Designing an antibody Fv against a PTS IIA component

The target is the PTS system N-acetylgalactosamine-specific IIA component from Bacillota.

Target sequence: MIGLVLTGHGEYASGLTSSLKLIAGDQLEQYEYIDFKKEDDVDTLERNIKTAFDRLENCDGILVCCDLIGGSPFKSAVTLGMEKENVKVVAGTNLPMLLEVNTMRFAHDDVATLAHQIAEVGKQMIMVYEYEEVSDTEGSDGI

Starting Fv, with VH and VL each numbered sequentially: VH: QVQLVQSGAEVKKPGASVKVSCKAFGYDFTSSLMHWVRQAPGQGLEWVGWIFPNSGLTNYAQKFQGRVTMTRDTSISTAYMELSRLRSDDTAVYYCARSSLVYTELDIWGQGTMVTVSS VL: DIQMTQSPSSVSASVGDRVTIACRASESVSNYLNWYQQRPGKAPQLLIYAASNLQSGVPSRFSGSGSGTDFTLTINSLQPEDFATYYCQQSSGEELTFGGGTKLEIK

Structure prediction before any mutation:
Amino acid sequence: MIGLVLTGHGEYASGLTSSLKLIAGDQLEQYEYIDFKKEDDVDTLERNIKTAFDRLENCDGILVCCDLIGGSPFKSAVTLGMEKENVKVVAGTNLPMLLEVNTMRFAHDDVATLAHQIAEVGKQMIMVYEYEEVSDTEGSDGI
Amino acid sequence: QVQLVQSGAEVKKPGASVKVSCKAFGYDFTSSLMHWVRQAPGQGLEWVGWIFPNSGLTNYAQKFQGRVTMTRDTSISTAYMELSRLRSDDTAVYYCARSSLVYTELDIWGQGTMVTVSS
Amino acid sequence: DIQMTQSPSSVSASVGDRVTIACRASESVSNYLNWYQQRPGKAPQLLIYAASNLQSGVPSRFSGSGSGTDFTLTINSLQPEDFATYYCQQSSGEELTFGGGTKLEIK
Repeated sequence: MIGLVLTGHGEYASGLTSSLKLIAGDQLEQYEYIDFKKEDDVDTLERNIKTAFDRLENCDGILVCCDLIGGSPFKSAVTLGMEKENVKVVAGTNLPMLLEVNTMRFAHDDVATLAHQIAEVGKQMIMVYEYEEVSDTEGSDGI
Repeated sequence: QVQLVQSGAEVKKPGASVKVSCKAFGYDFTSSLMHWVRQAPGQGLEWVGWIFPNSGLTNYAQKFQGRVTMTRDTSISTAYMELSRLRSDDTAVYYCARSSLVYTELDIWGQGTMVTVSS
Repeated sequence: DIQMTQSPSSVSASVGDRVTIACRASESVSNYLNWYQQRPGKAPQLLIYAASNLQSGVPSRFSGSGSGTDFTLTINSLQPEDFATYYCQQSSGEELTFGGGTKLEIK
């Protein structure tokens, strides 16, 4: 059982949580989310992350998903996670990653394995839809 | 053993562009941030931005937004900084420097590249 | 933007002296504060990272302290090679910023 923390700039965390609840249902157990808003400072952010870690202390590990490498949510999560043995941090989190991890984490006790698996899901779910080039009329089958 | 080697000095006219290179040796180029920091003659240090060579993600100081482009070529472990629409106050030594992702401590620095912008 | 203010802007001292350099941030940077030494005509060199951690290969006469907004670099028992310019740098915000520098001169 891996606890999940979602954090990022502005309403990134609350916004993605809203989408996750819409698709997966309102019951998100062992799940915390933290917005880093314009009025927040690093001390507030780190206090909120510590509180989230305390609420998840009974999990086998904690996976922190955040928005951007090098941003304050990322830095604070890594720094605070260094004080623990069972925390991993993933940046660049998108909704497909949250959907997948929300079910996978209940059957996992190794946060490092889970973190790498969901990072791969995130990459695989990114695509640019390529429209078919219009062929000459002799190649068209009804358009 | 770990080192950063930069391209040579450049002399440019106002309105031109300059591209400085930084080749990394002795470490995994893709696992660290690469920063660019400049220093005008007799002045302090000014951060220009960083690139994460793994992904190509960049973060620029607001002052340089729209004028700086940072790129990399992972096959030759080289980072680049291009500064456009040069003006005389861009005259400086430009350093590349690597850091960790978290503390962004600049632990290895290139030798610096002097860029002189004069009419 | 987090502004970094160093004081003093310059200091004269003798070999063997103890010197203290201050750095103040316009808002809390927690412990995301690094210190650099720059000798004339050379690239900067990292001394201290994360407020108080000594970089590998840096002499133990250098130490850093502080958190939040107020930080101090201390040099115990100055050596001839310590006469240089010192910079603090914060890395808490989205942009990195440096202090204005402190020039340490021999007297």

Nothing here comes from a binding experiment; every structure and outcome is a prediction.

What happens when VH V102A is paired with VL G93E? The valine rests against target K75 and V78, while the glycine only grazes K75. Predicted affinity is essentially unchanged, and the starting design remains the current lead. The alanine keeps only the V78 contact, but the VL E93 backbone and VH T104 gain hydrogen bonds to target K75, so gains may offset losses.

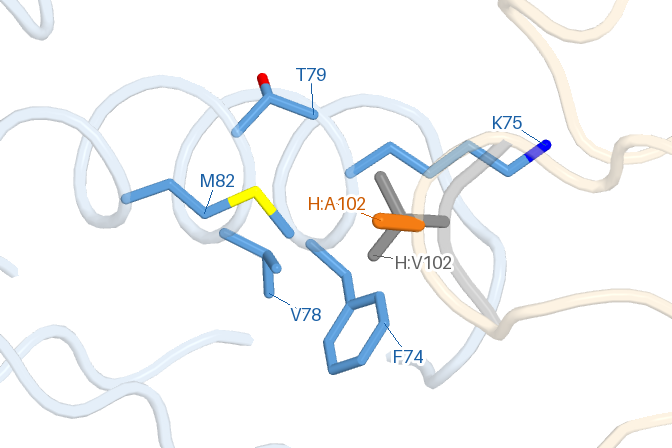
VH V102A is shown with the old side chain in gray, the new one in orange, and target K75, V78 and their neighbors in blue. The close-ups each come from a single predicted structure, whose polar contacts are dashed; the description keeps to bonds found in a majority of the models.

How do VH F52W and VL S30K fare together? The phenylalanine lies against target loop residue I69, and the serine hydrogen-bonds to E46 on a target helix. The modelled interaction gets weaker. The tryptophan still meets I69 and the lysine forms a salt bridge with E46, so the contacts do not explain the decline.

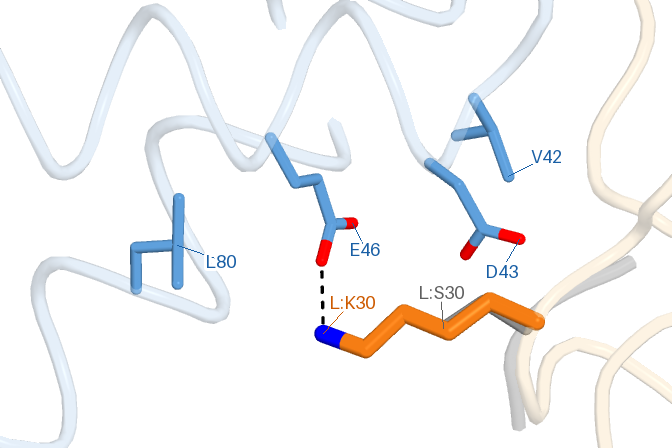
VL S30K appears beside target V42, D43 and E46.

What comes of VH W50L with VL E94R? The tryptophan brushes target I69 and G70. The glutamate, in CDR-L3, sits against target H9 and hydrogen-bonds to it and to the S72 backbone. Predicted affinity falls sharply, and the Fv cannot be placed reliably. A long, positive arginine is probably a poor stand-in for a hydrogen-bond acceptor, though losing the tryptophan may also matter.

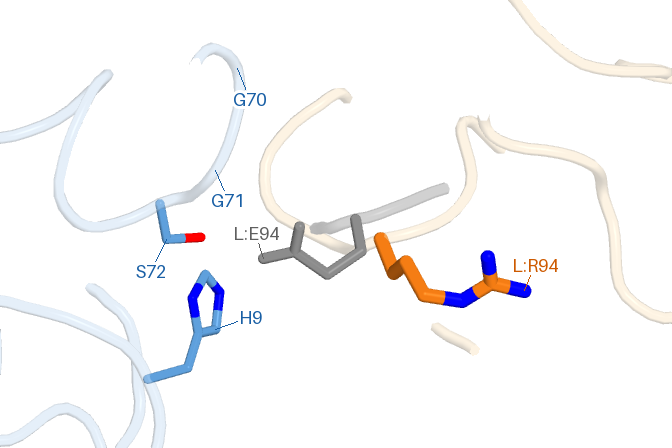
VL E94R is drawn with target H9, G70, G71 and S72.

And if CDR-H3 takes VH V102M and Y103Q? The valine contacts target K75 and V78, and the tyrosine skims T79 and M82. This pair is predicted to be severely damaging. No dependable binding geometry emerges, so contacts cannot show why. Flexible side chains may fit this helix less well than a compact valine and a flat ring.

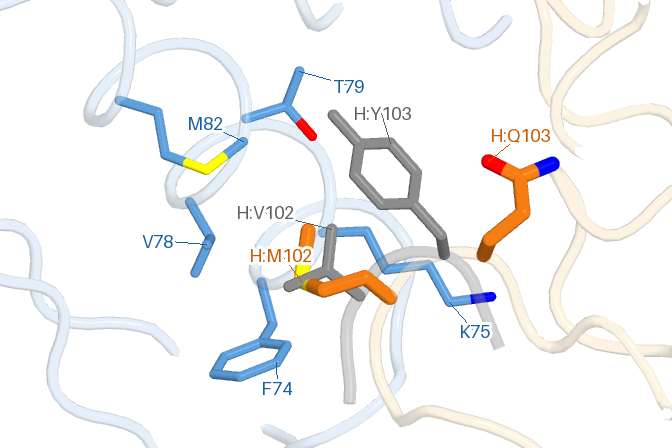
VH V102M and Y103Q are shown near target K75, V78, T79 and M82.

What do VH L101E and VL E94N do? The leucine leans on target F74, and the glutamate bonds to target H9 and S72. The modelled interaction gets much weaker, leaving no trustworthy picture of the complex. Placing a charge beside a phenyl ring could be costly, as could removing the acid near H9; this round cannot separate them.

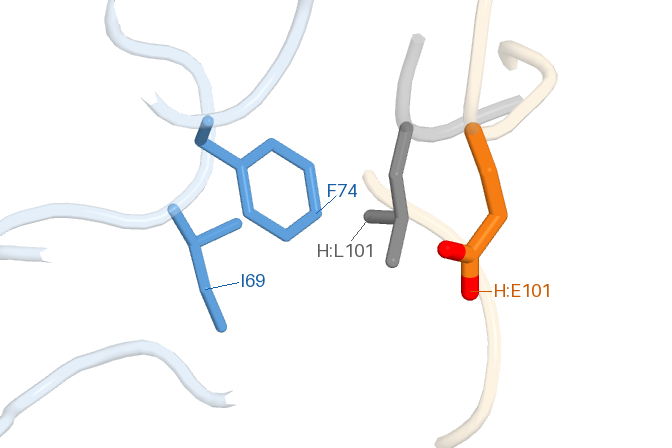
VH L101E is overlaid on the earlier design's pose beside target I69 and F74.

How does the design respond to VH L57V and L101Y? VH L57, in CDR-H2, makes glancing contact with target I69, while VH L101 meets target F74. The substitutions are expected to reduce affinity. The tyrosine reaches both I69 and F74, but the new valine has no lasting contact and VH V102 loses its packing against target K75. The larger ring may nudge CDR-H3 out of position.

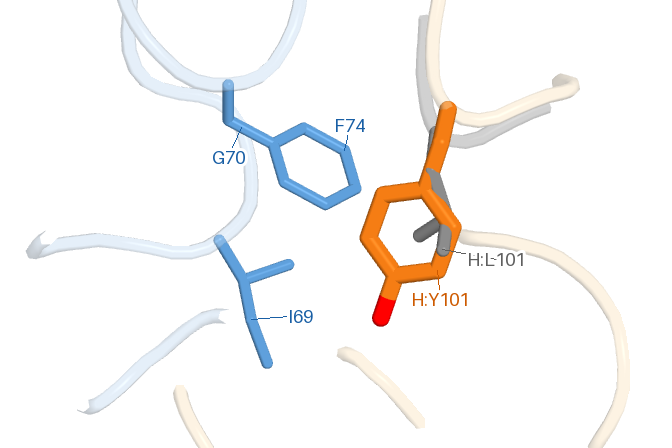
VH L101Y appears with target I69, G70 and F74.

What if the same positions take VH L57K and L101M? Again, the first leucine grazes target I69 and the second rests on F74. Predicted affinity falls steeply, and the Fv's placement becomes uncertain. Since methionine stays hydrophobic, the charged lysine near nonpolar I69 is a plausible cause, although neither substitution is tested alone.

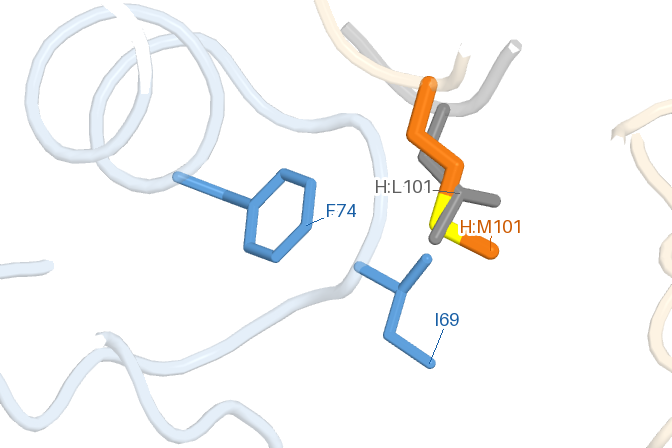
VH L101M is drawn next to target I69 and F74.

What is the effect of VH L57F with VL E94D? The leucine lies at the edge of target I69, and the glutamate engages target H9 and the S72 backbone. Predicted affinity rises, and both substitutions enter the current lead.

The aspartate preserves the glutamate's contacts, while the phenylalanine lightly touches target L68 and I69. VL S92 now packs against target V42 and the VL G93 backbone bonds to target K75, though VL Y32 stops packing against that lysine. The shorter acid may draw CDR-L3 closer, but the phenylalanine could share the credit.

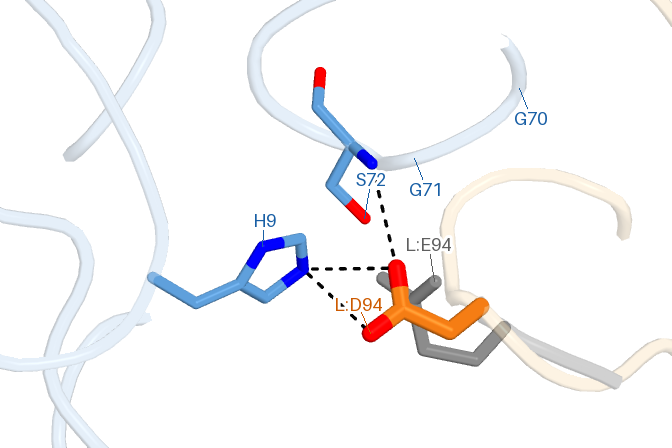
VL E94D is shown among target H9, G70, G71 and S72.

Where do VL Y32Q and D94Y take the design? The tyrosine, in CDR-L1, touches target V42 and hydrogen-bonds to E46 and T79; the aspartate bonds to target H9 and S72. The pair is predicted to be damaging. The glutamine only skims target K75 and T79, and the new tyrosine lies on target G70 and G71 without the acid's bonds. Lost hydrogen bonding at either site is a likely reason.

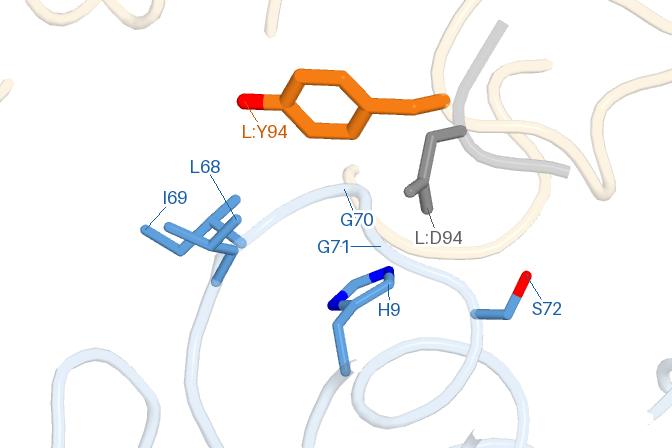
VL D94Y appears with target H9 and the stretch from L68 to S72.

What about VL Y32L with VL S91D? The tyrosine spans target V42, E46 and T79, while the serine's backbone bonds to target K75. Together they are expected to reduce affinity greatly. The aspartate keeps the backbone bond, but the leucine finds no stable partner, and VL S92 loses its packing on target V42. Leucine probably lacks the reach and polarity needed here, though the added acid may contribute.

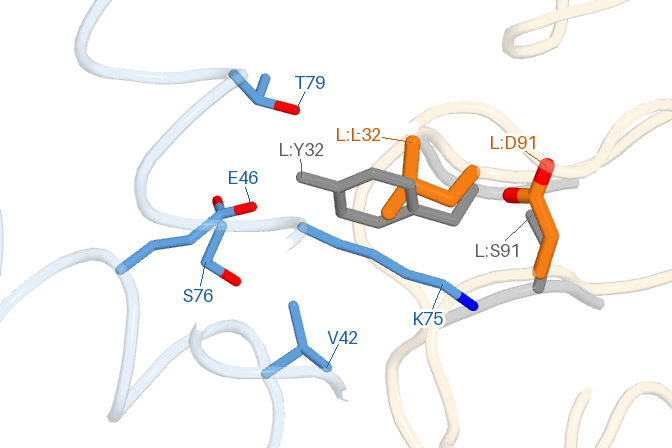
VL Y32L and S91D are drawn with target V42, E46, K75 and T79.

How do VL S28G and S30D play out? VL S28 touches and hydrogen-bonds to target D43, while VL S30 sits loosely by target V42, D43 and E46. Predicted affinity falls. Glycine gives up the hydrogen bond, and the aspartate presses a negative charge against E46. Either could be unfavorable on this acidic patch.

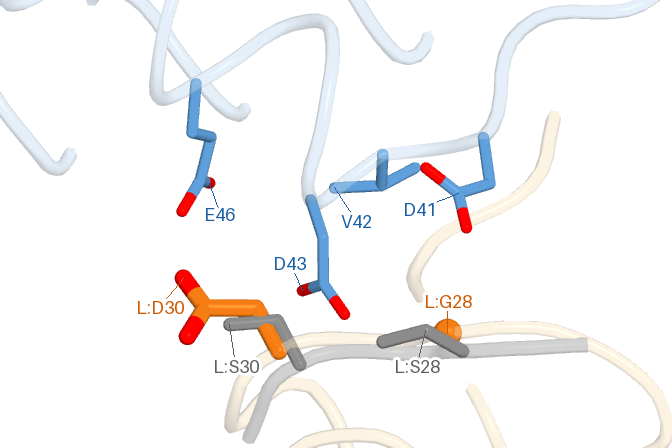
VL S28G and S30D are shown beside target D41, V42, D43 and E46.

What follows from VH W50V and L101M? In the current lead, the tryptophan rests on target G70 and the leucine on F74. The result is a weaker modelled interaction. Methionine touches target I69 and F74, and VH F57 settles against I69, but the valine makes no persistent contact. Extra packing apparently fails to repay the loss of the broad ring or of leucine's branched shape.

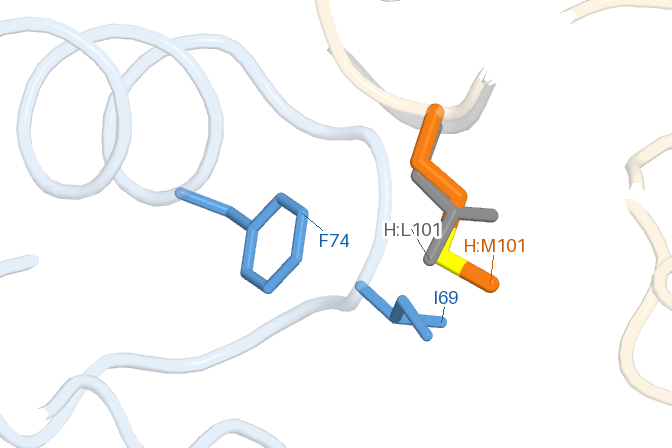
VH L101M appears alongside target I69 and F74.

What happens with VH T104Q and VL S92G? The threonine hardly reaches target K75; the serine contacts target V42 and bonds through its backbone to S72. The modelled interaction gets stronger, and this variant becomes the current lead. The glutamine hydrogen-bonds to the target G70 backbone, while the glycine keeps the S72 bond without the V42 packing. Glutamine's longer reach may explain the gain, though glycine could also help by letting CDR-L3 relax.

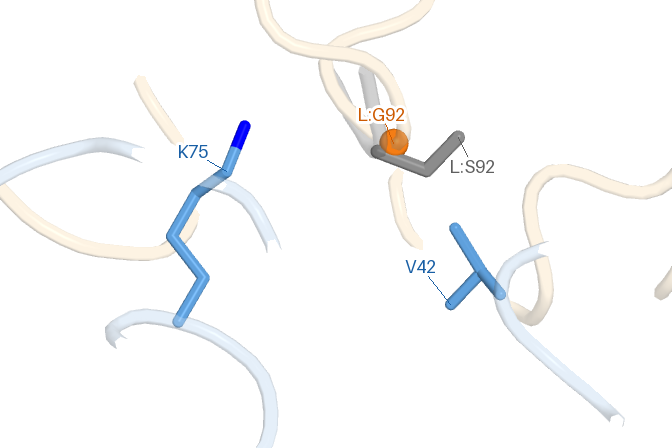
VL S92G is drawn with target V42 and K75.

How do VH D28N and VL V29I compare with the current lead? Neither original residue is in regular contact with the target. They are predicted to be tolerated, with no clear gain, and are not kept. The asparagine makes no lasting contact, the isoleucine grazes target V42, and VL E27 picks up target D41. These changes are probably too peripheral to matter.

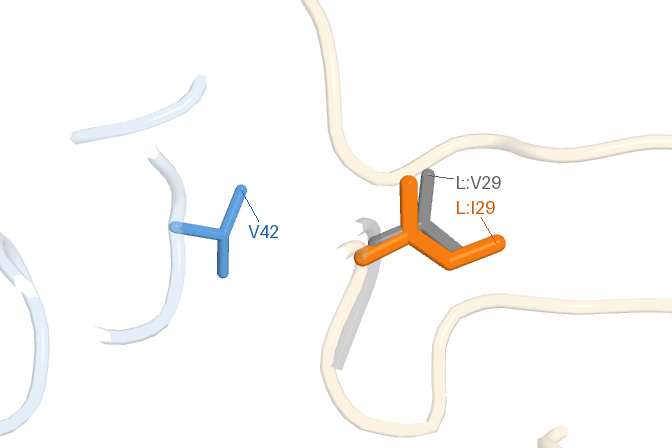
VL V29I is shown near target V42.

And when VL V29I accompanies VL Y32H? The valine has no consistent target partner, whereas the tyrosine contacts target V42 and bonds to E46 and T79. Predicted affinity holds about level, so the current lead stands. Histidine retains the E46 bond and packs against T79, and the isoleucine brushes V42. VH Q104 gains a bond to target K75, while VL S28 trades its bond to target D43 for a backbone bond with V42. A polar ring seems able to cover much of tyrosine's role.

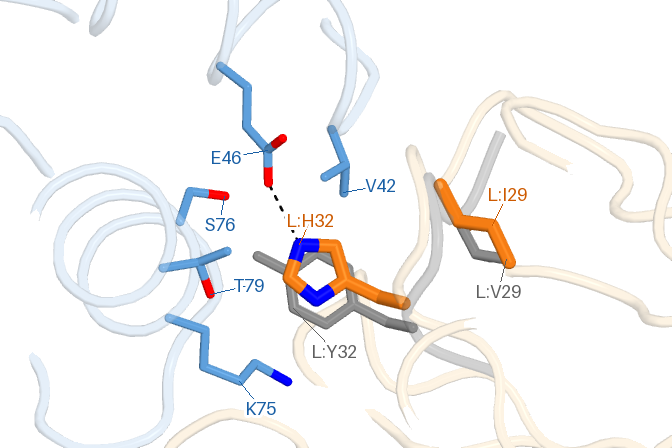
VL Y32H and V29I appear with target V42, E46, K75 and T79.

What do VL S28Y and S91Q bring? The first serine touches target D41 and hydrogen-bonds to D43; the second bonds through its backbone to target K75. This round is expected to reduce affinity. The tyrosine lies against target V42 and D43 without the hydrogen bond, and the glutamine keeps the backbone bond. VL Y32 exchanges its bond to target T79 for packing, and VH V102 loses its hold on K75, suggesting that added bulk shifts the fit.

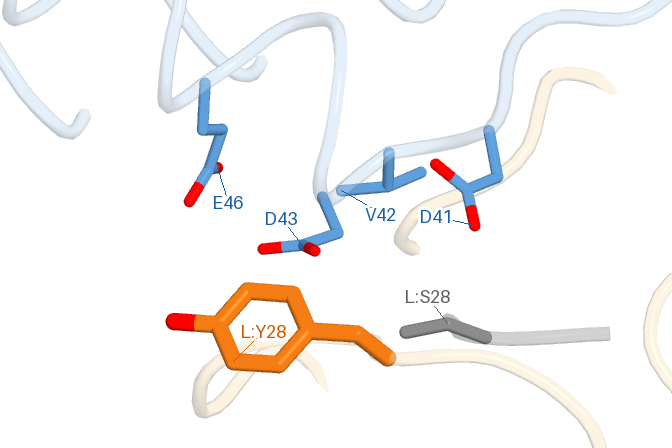
VL S28Y is drawn beside target D41, V42, D43 and E46.

Which design comes out best overall? It carries VH L57F and T104Q with VL S92G and E94D. Its predicted affinity is far above that of the start, although confidence in the modelled interface is only moderate.

Its sequence is: VH: QVQLVQSGAEVKKPGASVKVSCKAFGYDFTSSLMHWVRQAPGQGLEWVGWIFPNSGFTNYAQKFQGRVTMTRDTSISTAYMELSRLRSDDTAVYYCARSSLVYQELDIWGQGTMVTVSS VL: DIQMTQSPSSVSASVGDRVTIACRASESVSNYLNWYQQRPGKAPQLLIYAASNLQSGVPSRFSGSGSGTDFTLTINSLQPEDFATYYCQQSGGDELTFGGGTKLEIK

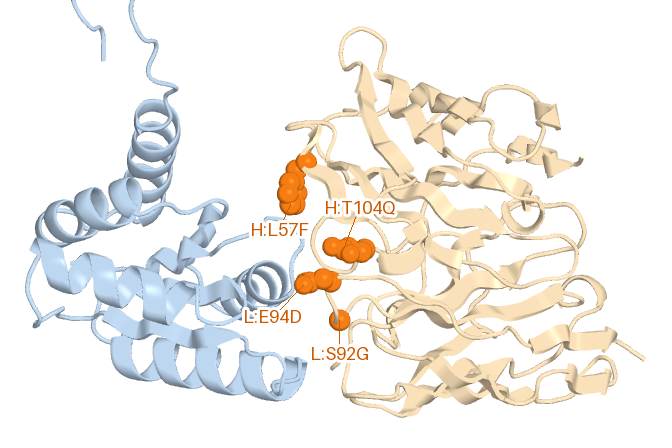
The whole final complex shows the target in pale blue and the binder in pale orange, with side chains that differ from the start as orange spheres.

What does this target want from a binder? Because substitutions come in pairs, preferences at single positions are inferences. On VH, the predictions favor nonpolar packing: aromatic W50 and F52 against target G70 and I69, leucine at 101 against target F74, and a small hydrophobic side chain at 102 against target V78. They also favor phenylalanine at VH 57 and a glutamine at VH 104 that reaches the target G70 backbone.

On VL, the predictions favor hydrogen bonding: a short acid at 94 for target H9 and S72, tyrosine or histidine at 32 for target E46 and T79, and serines at 28 and 30 for target D43 and E46. VL 91 to 93 bond through their backbone to target K75 and S72, with small residues preferred at 91 and 92.

They disfavor removing the acid at VL 94 or the ring at VL 32 or VH 50, placing charges at VH 57, VH 101 or VL 30, and adding bulk at VH 52, VH 102, VL 28 or VL 91. An extra contact, even a salt bridge, does not guarantee that predicted affinity rises.